# Substitutions in a minibinder against a DUF4268 domain-containing protein

The target was a DUF4268 domain-containing protein from the Terrabacteria group.

Target sequence: MTTATAAAYQFRAGSTLQFYAPKRRKAQKQRGFLANCAYRLGIKDKNLIEPAVKFEVIEKPNDWTKEVKKSESANETQQQRYDYWVAFQDYAFQNAQFAKNFNRRKPSMDHWMNFSVGSSACHIAVSQIQKRNELDVELYISEDKDLFHSLFDNKDAIESDAALTFDWRELPERKASRIVIEKGVTFGDKSQWNAQFDWIIDVMLKMKNAFKKYL

Starting binder sequence: NDDRPLTAEEERRYRAILQNYMDVLAEIMENIRTNFPDNPATRRLRAQARELYDEADEIDDRIERFTLGEIRFAVDRLLEAIARYLREFARNV

In silico complex, binder last:
């Protein structure tokens, strides 16, 4: 059982769910399983690996999820990407058609963000490819070559409906397939951001509309 | 200098790390499916593991786009999220 003694914990919380390891023996097996998981991942947090210390250490742990765990250089790059995605969403969700078709997402610290299109097999991914000075908007098909081929069979109709020409990448040696449109940009010039956002918005709307009847 | 592309060896190393994360998370999801009842709480616990799995998979699929500093940060951030997940799981056992 967990640290705060089982009795005290259950009494205080009342609604704390002891889901499915109510028996001491099952709880012990689950803690062993999780300790093995942590070991395989290289996690050395004593609170996770030594159950007997859970109650005394959790008080304050400097969880290694703390703010100081990022490298300073990576923080600056990740912050720049985050700022771009915050600015993009603030701008894009003022557009009524965009707001009708997409939902806000947690801003990413990565070079891409994902937006749902109503299918579990794919989503729209928007990427800042800074090394090539390119924006990339793609229908990302996670692992469904049959869907890719079905869409490709309708390529001419889809591209006509979108009024766009895509780069159709099956990628047979990879799990994902991608249907891509890219644009050359200059990321470091914030005066260009609104024009870049307008292009992303336009492509995302056209892409969602043109693909939706085949998903 | 961490602001450079990965070497082929670094790519292989980081793919191996990400595959290890995915293997462990898949085992966690299977453990939940086989050893816990199917209810909203256990579905949420499994869905959280699936989200971490999917993040690892997407990083792996885009690894050639990362610099060394970027992949190190992304992998470290993901591991921190997995550790938080494991601690939360352990509290509920």
């Amino acid at each position: 059982m967990t640290t705060a003694t089982a009795a005290a914990y259950q009494f205080r919380a009342g609604s704390t769910l002891q889901f499915y390891a109510p028996k001491r023996r099952k709880a012990q097996k689950q803690r062993g399983f999780l300790a093995n998981c942590a070991y395989r991942l290289g996690i050395k947090d004593k609170n996770l690996i030594e159950p007997a210390v859970k109650f005394e250490v959790i008080e304050k742990p400097n969880d290694w999820t703390k703010e100081v765990k990022k490298s300073e250089s990576a923080n600056e790059t990740q912050q720049q990407r985050y700022d771009y995605w915050v600015a993009f969403q603030d701008y894009a969700f003022q557009n009524a058609q965009f707001a009708k078709n997409f939902n806000r997402r947690k801003p990413s610290m990565d070079h891409w963000m994902n937006f749902s299109v109503g299918s579990s097999a794919c989503h729209i991914a928007v990427s800042q490819i800074q090394k090539r000075n390119e924006l990339d908007v793609e229908l990302y098909i996670s692992e469904d070559k049959d869907l890719f081929h079905s869409l490709f069979d309708n390529k001419d109709a889809i591209e006509s409906d979108a009024a766009l020409t895509f780069d159709w990448r099956e990628l047979p040696e990879r799990k994902a397939s991608r249907i891509v449109i890219e644009k050359g940009v200059t990321f470091g010039d914030k005066s260009q951001w609104n024009a870049q956002f307008d292009w992303i918005i336009d492509v995302m709307l056209k892409m969602k509309n043109a693909f939706k009847k085949y998903l | 200098n961490d602001d450079r592309p990965l070497t082929a060896e670094e790519e292989r190393r980081y793919r191996a790390i990400l595959q290890n994360y995915m293997d462990v998370l898949a085992e966690i999801m299977e453990n939940i499916r086989t050893n816990f009842p199917d209810n909203p709480a256990t579905r949420r616990l499994r869905a959280q593991a699936r989200e971490l799995y999917d993040e690892a998979d997407e990083i792996d699929d885009r690894i050639e786009r990362f610099t060394l500093g970027e992949i190190r940060f992304a992998v470290d951030r993901l591991l921190e999220a997995i550790a938080r997940y494991l601690r939360e799981f352990a509290r509920n056992v």

All structures and binding effects described here were predicted by computation, and none were measured.

## Trial 1: N39Y, E80K and R87L

With these substitutions in the starting design, the first template, predicted binding was unchanged. Binder positions 39 and 80 had no lasting target contact before or after. In helix 3, R87 had formed a salt bridge with target D45 and rested against L48, whereas L87 lay against target F55 in a shifted pose. The substitutions were not kept.

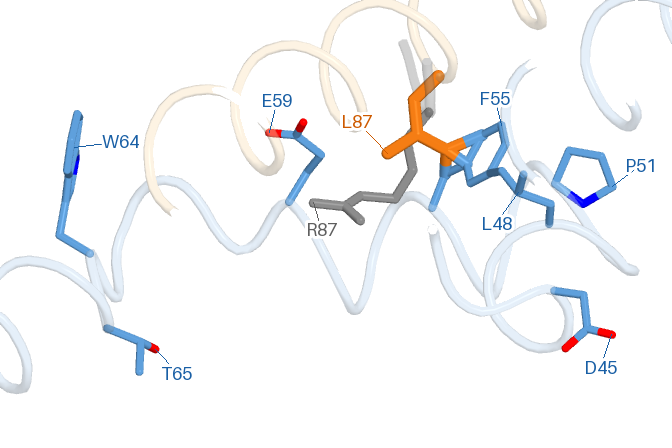
R87L near target D45, L48 and F55, with the old side chain gray, the new one orange and target residues blue. Dashes in these pictures mark polar contacts in a single prediction; only those that persist from model to model count as bonds in the text.

## Trial 2: E64K

E64K left predicted binding about the same. In helix 2, the binder's E64 had only grazed target R174 and R178, and the lysine found no steady partner in a different pose. Such marginal contact may explain why reversing the charge was tolerated. The template stayed.

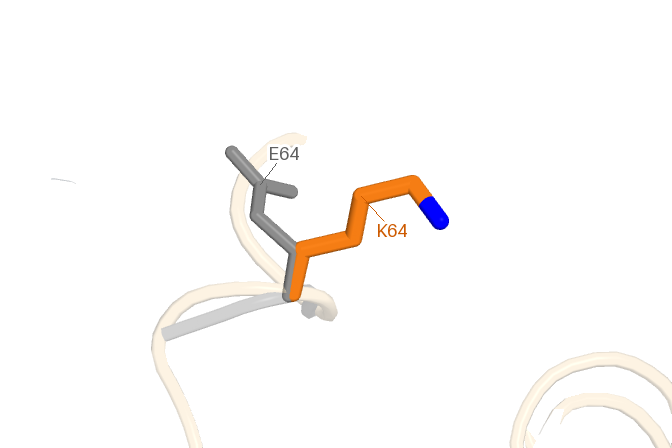
E64K, with the old binder overlaid on the new pose and no target residue near enough to draw.

## Trial 3: E64D

Predicted binding was also unchanged by E64D. The shorter acid made a backbone hydrogen bond with target K131, while binder R87 lost its contacts with target D45 and L48 as the pose moved. Position 64 seemed to contribute little in this template, and glutamate remained.

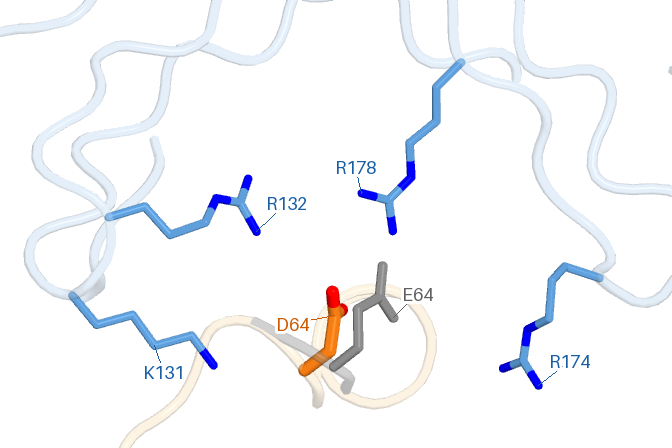
E64D with target K131, R132, R174 and R178.

## Trial 4: E55K

E55K was predicted to improve binding greatly. In helix 2, the binder's E55 had placed a negative charge beside target D110. Lysine formed a salt bridge with that aspartate and also lay against target W112, a contact suited to its long hydrocarbon stem. Turning repulsion into attraction probably drove the gain, and this design became the template.

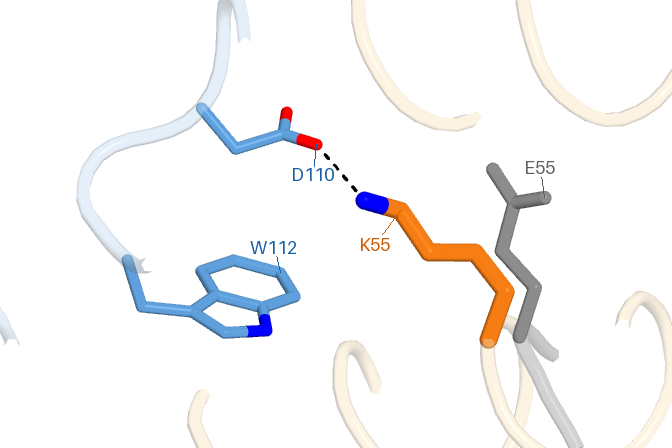
E55K with target D110 and W112.

## Trial 5: D76Q

D76Q had no clear effect on predicted binding. Neither side chain at this helix 3 position engaged the target consistently. The pose shifted, separating binder E58 from target Y140 and binder R62 from target E138, at no apparent cost. The substitution was dropped.

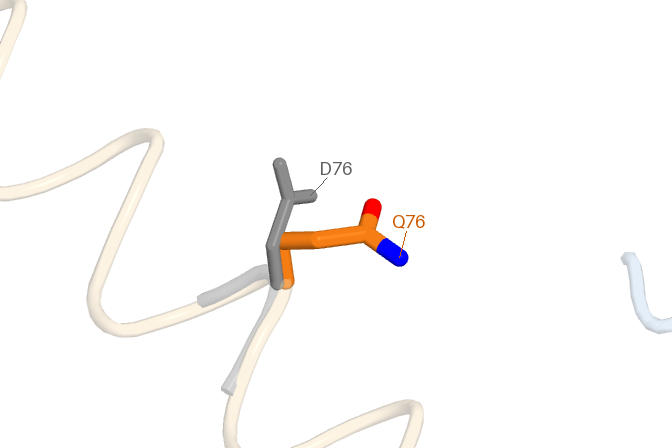
D76Q, with no target residue close enough to be shown.

## Trial 6: F89W

With F89W, predicted binding stayed level. The binder's F89, late in helix 3, had touched target L34, and the larger tryptophan reached F33 as well. In the adjusted pose, binder D57 gained a salt bridge with target K175, but binder K55 left target W112. The extra aromatic surface brought no net benefit and was not retained.

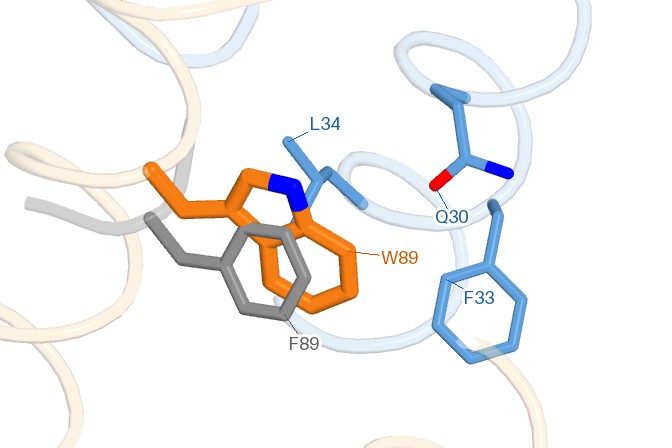
F89W with target Q30, F33 and L34.

## Trial 7: D61Y

Predicted binding was reduced by D61Y. In helix 2, the binder's D61 had made a hydrogen bond with target Y140, a salt bridge with R174 and a backbone hydrogen bond with R178. Tyrosine instead lay against R174 and R178 and hydrogen-bonded to R169, while binder L86 slipped off target L48. This arginine-rich patch probably suited a small acid better than a bulky neutral ring. D61 stayed.

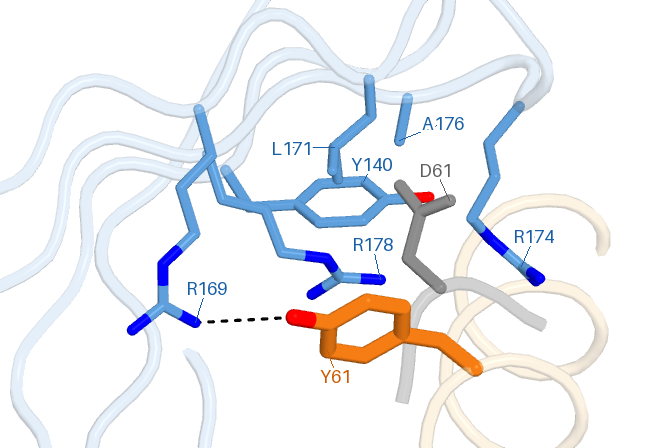
D61Y with target Y140, R169, R174 and R178.

## Trial 8: K55E, R65F and N92Q

Together, K55E, R65F and N92Q left predicted binding unchanged. Binder E55 again faced the like charge of target D110, and position 92 remained without a steady partner. At the end of helix 2, R65 had formed salt bridges with target D136 and E138, but it also sat near the positive R132, R169 and R178. Phenylalanine shed both the attraction and the repulsion, nestling against target H111, S127 and I129.

Binder E64 also gained a salt bridge with target R178, and binder E70 a hydrogen bond with target H111. Given trial 4, benefits from R65F may have offset the loss of K55, though the combination could not establish this. The template stayed.

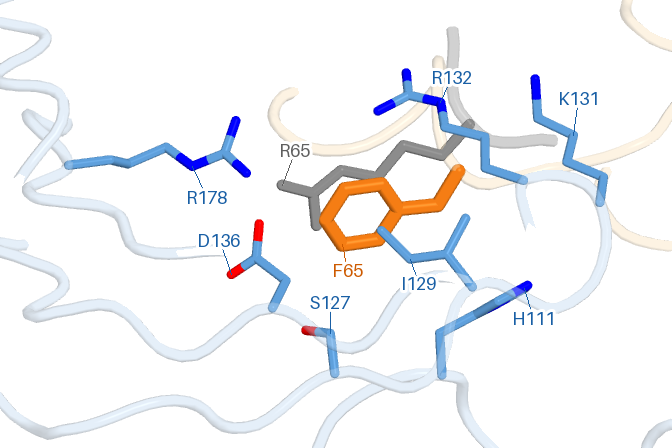
R65F with target H111, S127, I129, R132, D136 and R178.

## Trial 9: V24I

V24I made little difference to predicted binding. In helix 1 of the binder, valine and isoleucine both sat against target C37, R40 and L41. The site apparently accommodated an extra methyl group without rewarding it, so valine remained.

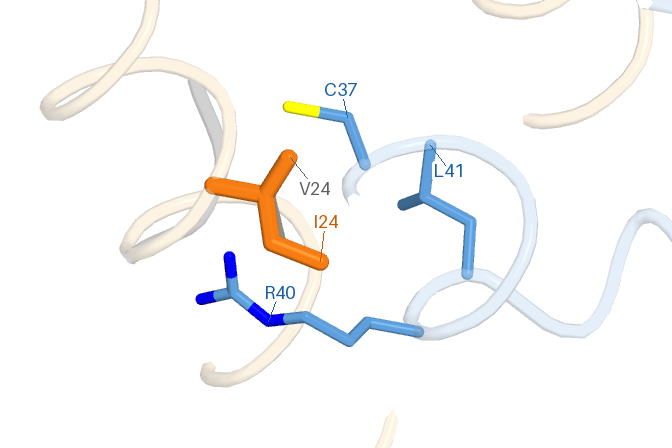
V24I with target C37, R40 and L41.

## Trial 10: E70K

E70K was predicted to impair binding severely. The binder's E70, in helix 3, had formed a salt bridge with target R81, whereas lysine had no stable contact. As the pose shifted, binder Y53 lost its hydrogen bond with target K175, and binder K55 and E58 lost contacts with target W112. The acid may therefore have helped hold the neighboring helix in position too. E70 was retained.

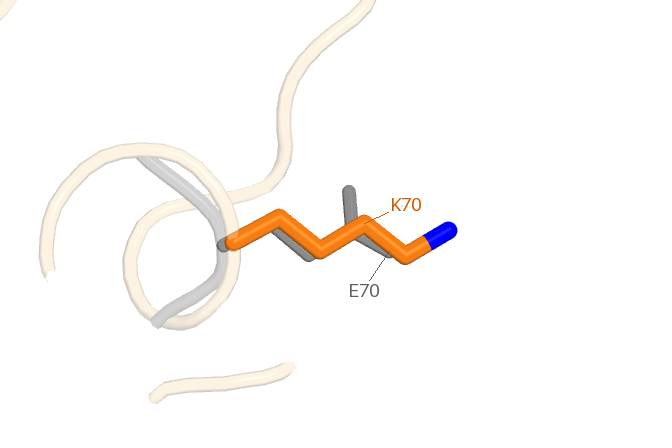
E70K, with the old binder superimposed on the new pose and no target residue within drawing range.

## Trial 11: R65E

Predicted binding was improved by R65E. The binder's glutamate still lay against target H111 and I129, and added a hydrogen bond with H111 and a salt bridge with R178. Arginine's bonds to target S127, D136 and E138 disappeared, but so did its proximity to like charges. Binder D57 also paired with target K175.

Relief of repulsion among the target's arginines plausibly outweighed the lost bonds, in keeping with the reading of trial 8. This design became the template.

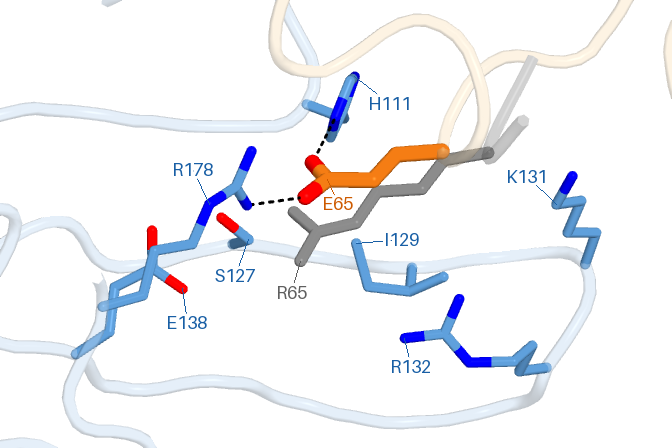
R65E with target H111, I129, R132, E138 and R178.

## Trial 12: E65Y, F73D and L86I

The combination of E65Y, F73D and L86I was predicted to improve binding. Binder Y65 rested against target H111, S127 and I129, hydrogen-bonded to D136 and R178, and made a backbone hydrogen bond with H111. Tyrosine thus offered a ring like phenylalanine's together with a polar tip, without arginine's charge.

In helix 3, binder F73 had lain against target Q78 and M109, while D73 only brushed N75 and Q78. Binder position 86 moved from target A38 to the hydrophobic L34 and L48. Binder D60 and E64 also gained salt bridges with target R174 and R178, respectively. No substitution could be credited alone, and all were carried into the new template.

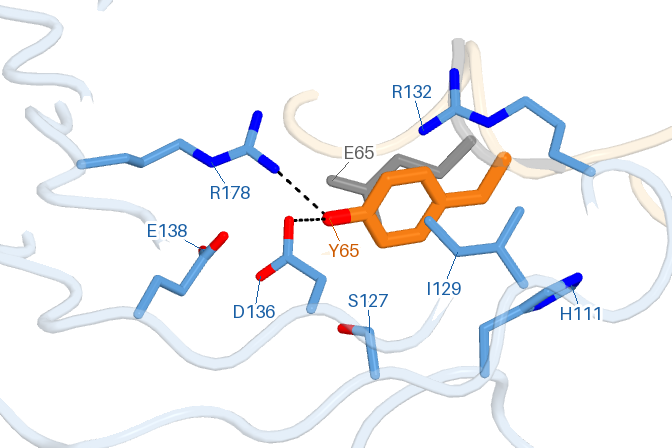
E65Y with target H111, S127, I129, D136 and R178.

## Trial 13: L52E, D61P and I86Q

Predicted binding was sharply reduced by L52E, D61P and I86Q together. In helix 2, binder position 52 lost its contact with target N62. Binder P61 still touched target Y140 and kept the backbone hydrogen bond with R178, but no longer hydrogen-bonded to Y140. Binder Q86 held on to target L34 but not L48, and the salt bridge between binder K55 and target D110 broke.

Proline can strain a helix, and polar groups replace hydrophobic ones poorly, so several causes were plausible. None of the substitutions was kept.

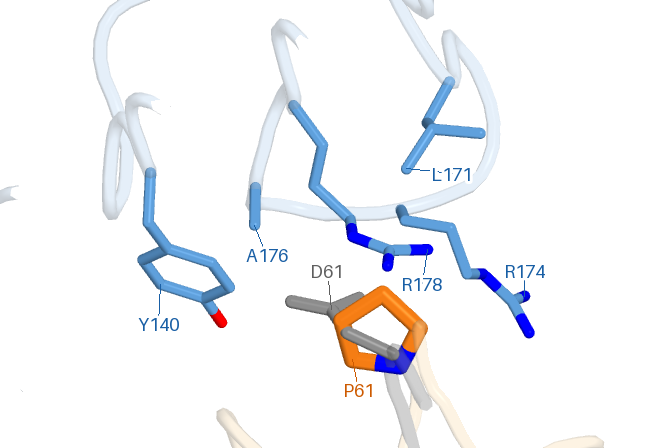
D61P with target Y140, R174 and R178.

## Trial 14: V24W, Y53Q and E70Q

V24W, Y53Q and E70Q were jointly predicted to impair binding greatly. Binder W24 touched target C37 and L41 but no longer R40, which also lost its backbone hydrogen bond with binder N20. In helix 2, binder Q53 lacked tyrosine's hydrogen bond with target K175. Binder Q70 still hydrogen-bonded to target H111 but could not form the salt bridge with R81.

The result echoed trial 10, supporting a role for the charge at position 70, although the other substitutions may have contributed. The template stayed.

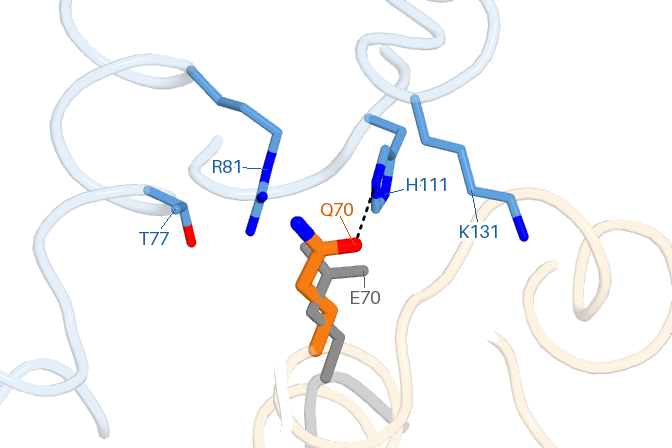
E70Q with target T77, R81, H111 and K131.

## Trial 15: N92D

N92D left predicted binding essentially unchanged. Near the binder's C-terminus, neither asparagine nor aspartate had a steady target partner, which probably explained why the added charge mattered little. It was not adopted.

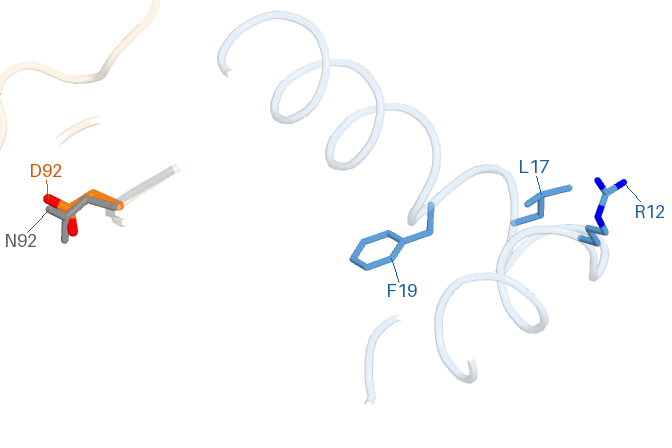
N92D with target R12, L17 and F19.

## Trial 16: R87Q

With R87Q, predicted binding was unchanged. The binder's arginine had rested against target L48 and I49, whereas glutamine merely skimmed V53. As in trial 1, those arginine contacts appeared dispensable. The template was retained.

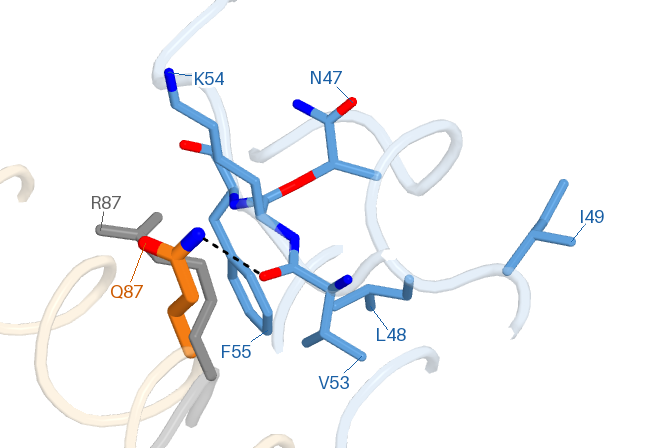
R87Q with target L48, I49 and V53.

## The final design

The best design came from trial 12 and differed from the start by E55K, R65Y, F73D and L86I. Its predicted binding was greatly improved, and its interface was modelled with confidence.

Final binder sequence: NDDRPLTAEEERRYRAILQNYMDVLAEIMENIRTNFPDNPATRRLRAQARELYDKADEIDDRIEYFTLGEIRDAVDRLLEAIARYIREFARNV

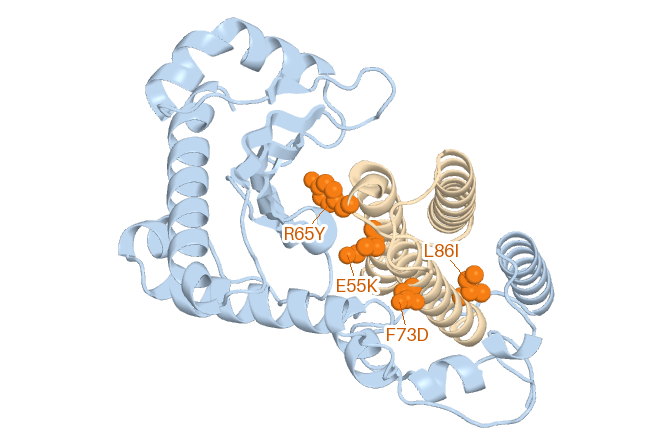
The whole final complex, with the target pale blue, the binder pale orange and side chains differing from the start as orange spheres.

## What this target wanted from a binder

The predictions favored matching local charge along helix 2 and the start of helix 3. The clearest preferences were lysine at binder position 55, opposite target D110, and an acid at position 70, opposite target R81. A small acid suited position 61, beside target Y140 and R178. At position 65, glutamate outperformed arginine, and tyrosine featured in the best combination.

Binder E58, I59, R62 and F66 surrounded target W112, though none was varied. Binder V24, I28, I86 and F89 covered the hydrophobic target surface formed by F33, L34, C37, L41 and L48, where modest enlargement at positions 24 and 89 added nothing. Positions 64, 76, 87 and 92 tolerated the changes tried.

The predictions argued against lysine at position 70 and tyrosine at 61. Less certainly, because these changes came only in combinations, they discouraged neutralizing position 70, proline at 61, tryptophan at 24, losing Y53, and polar replacements at 52 and 86.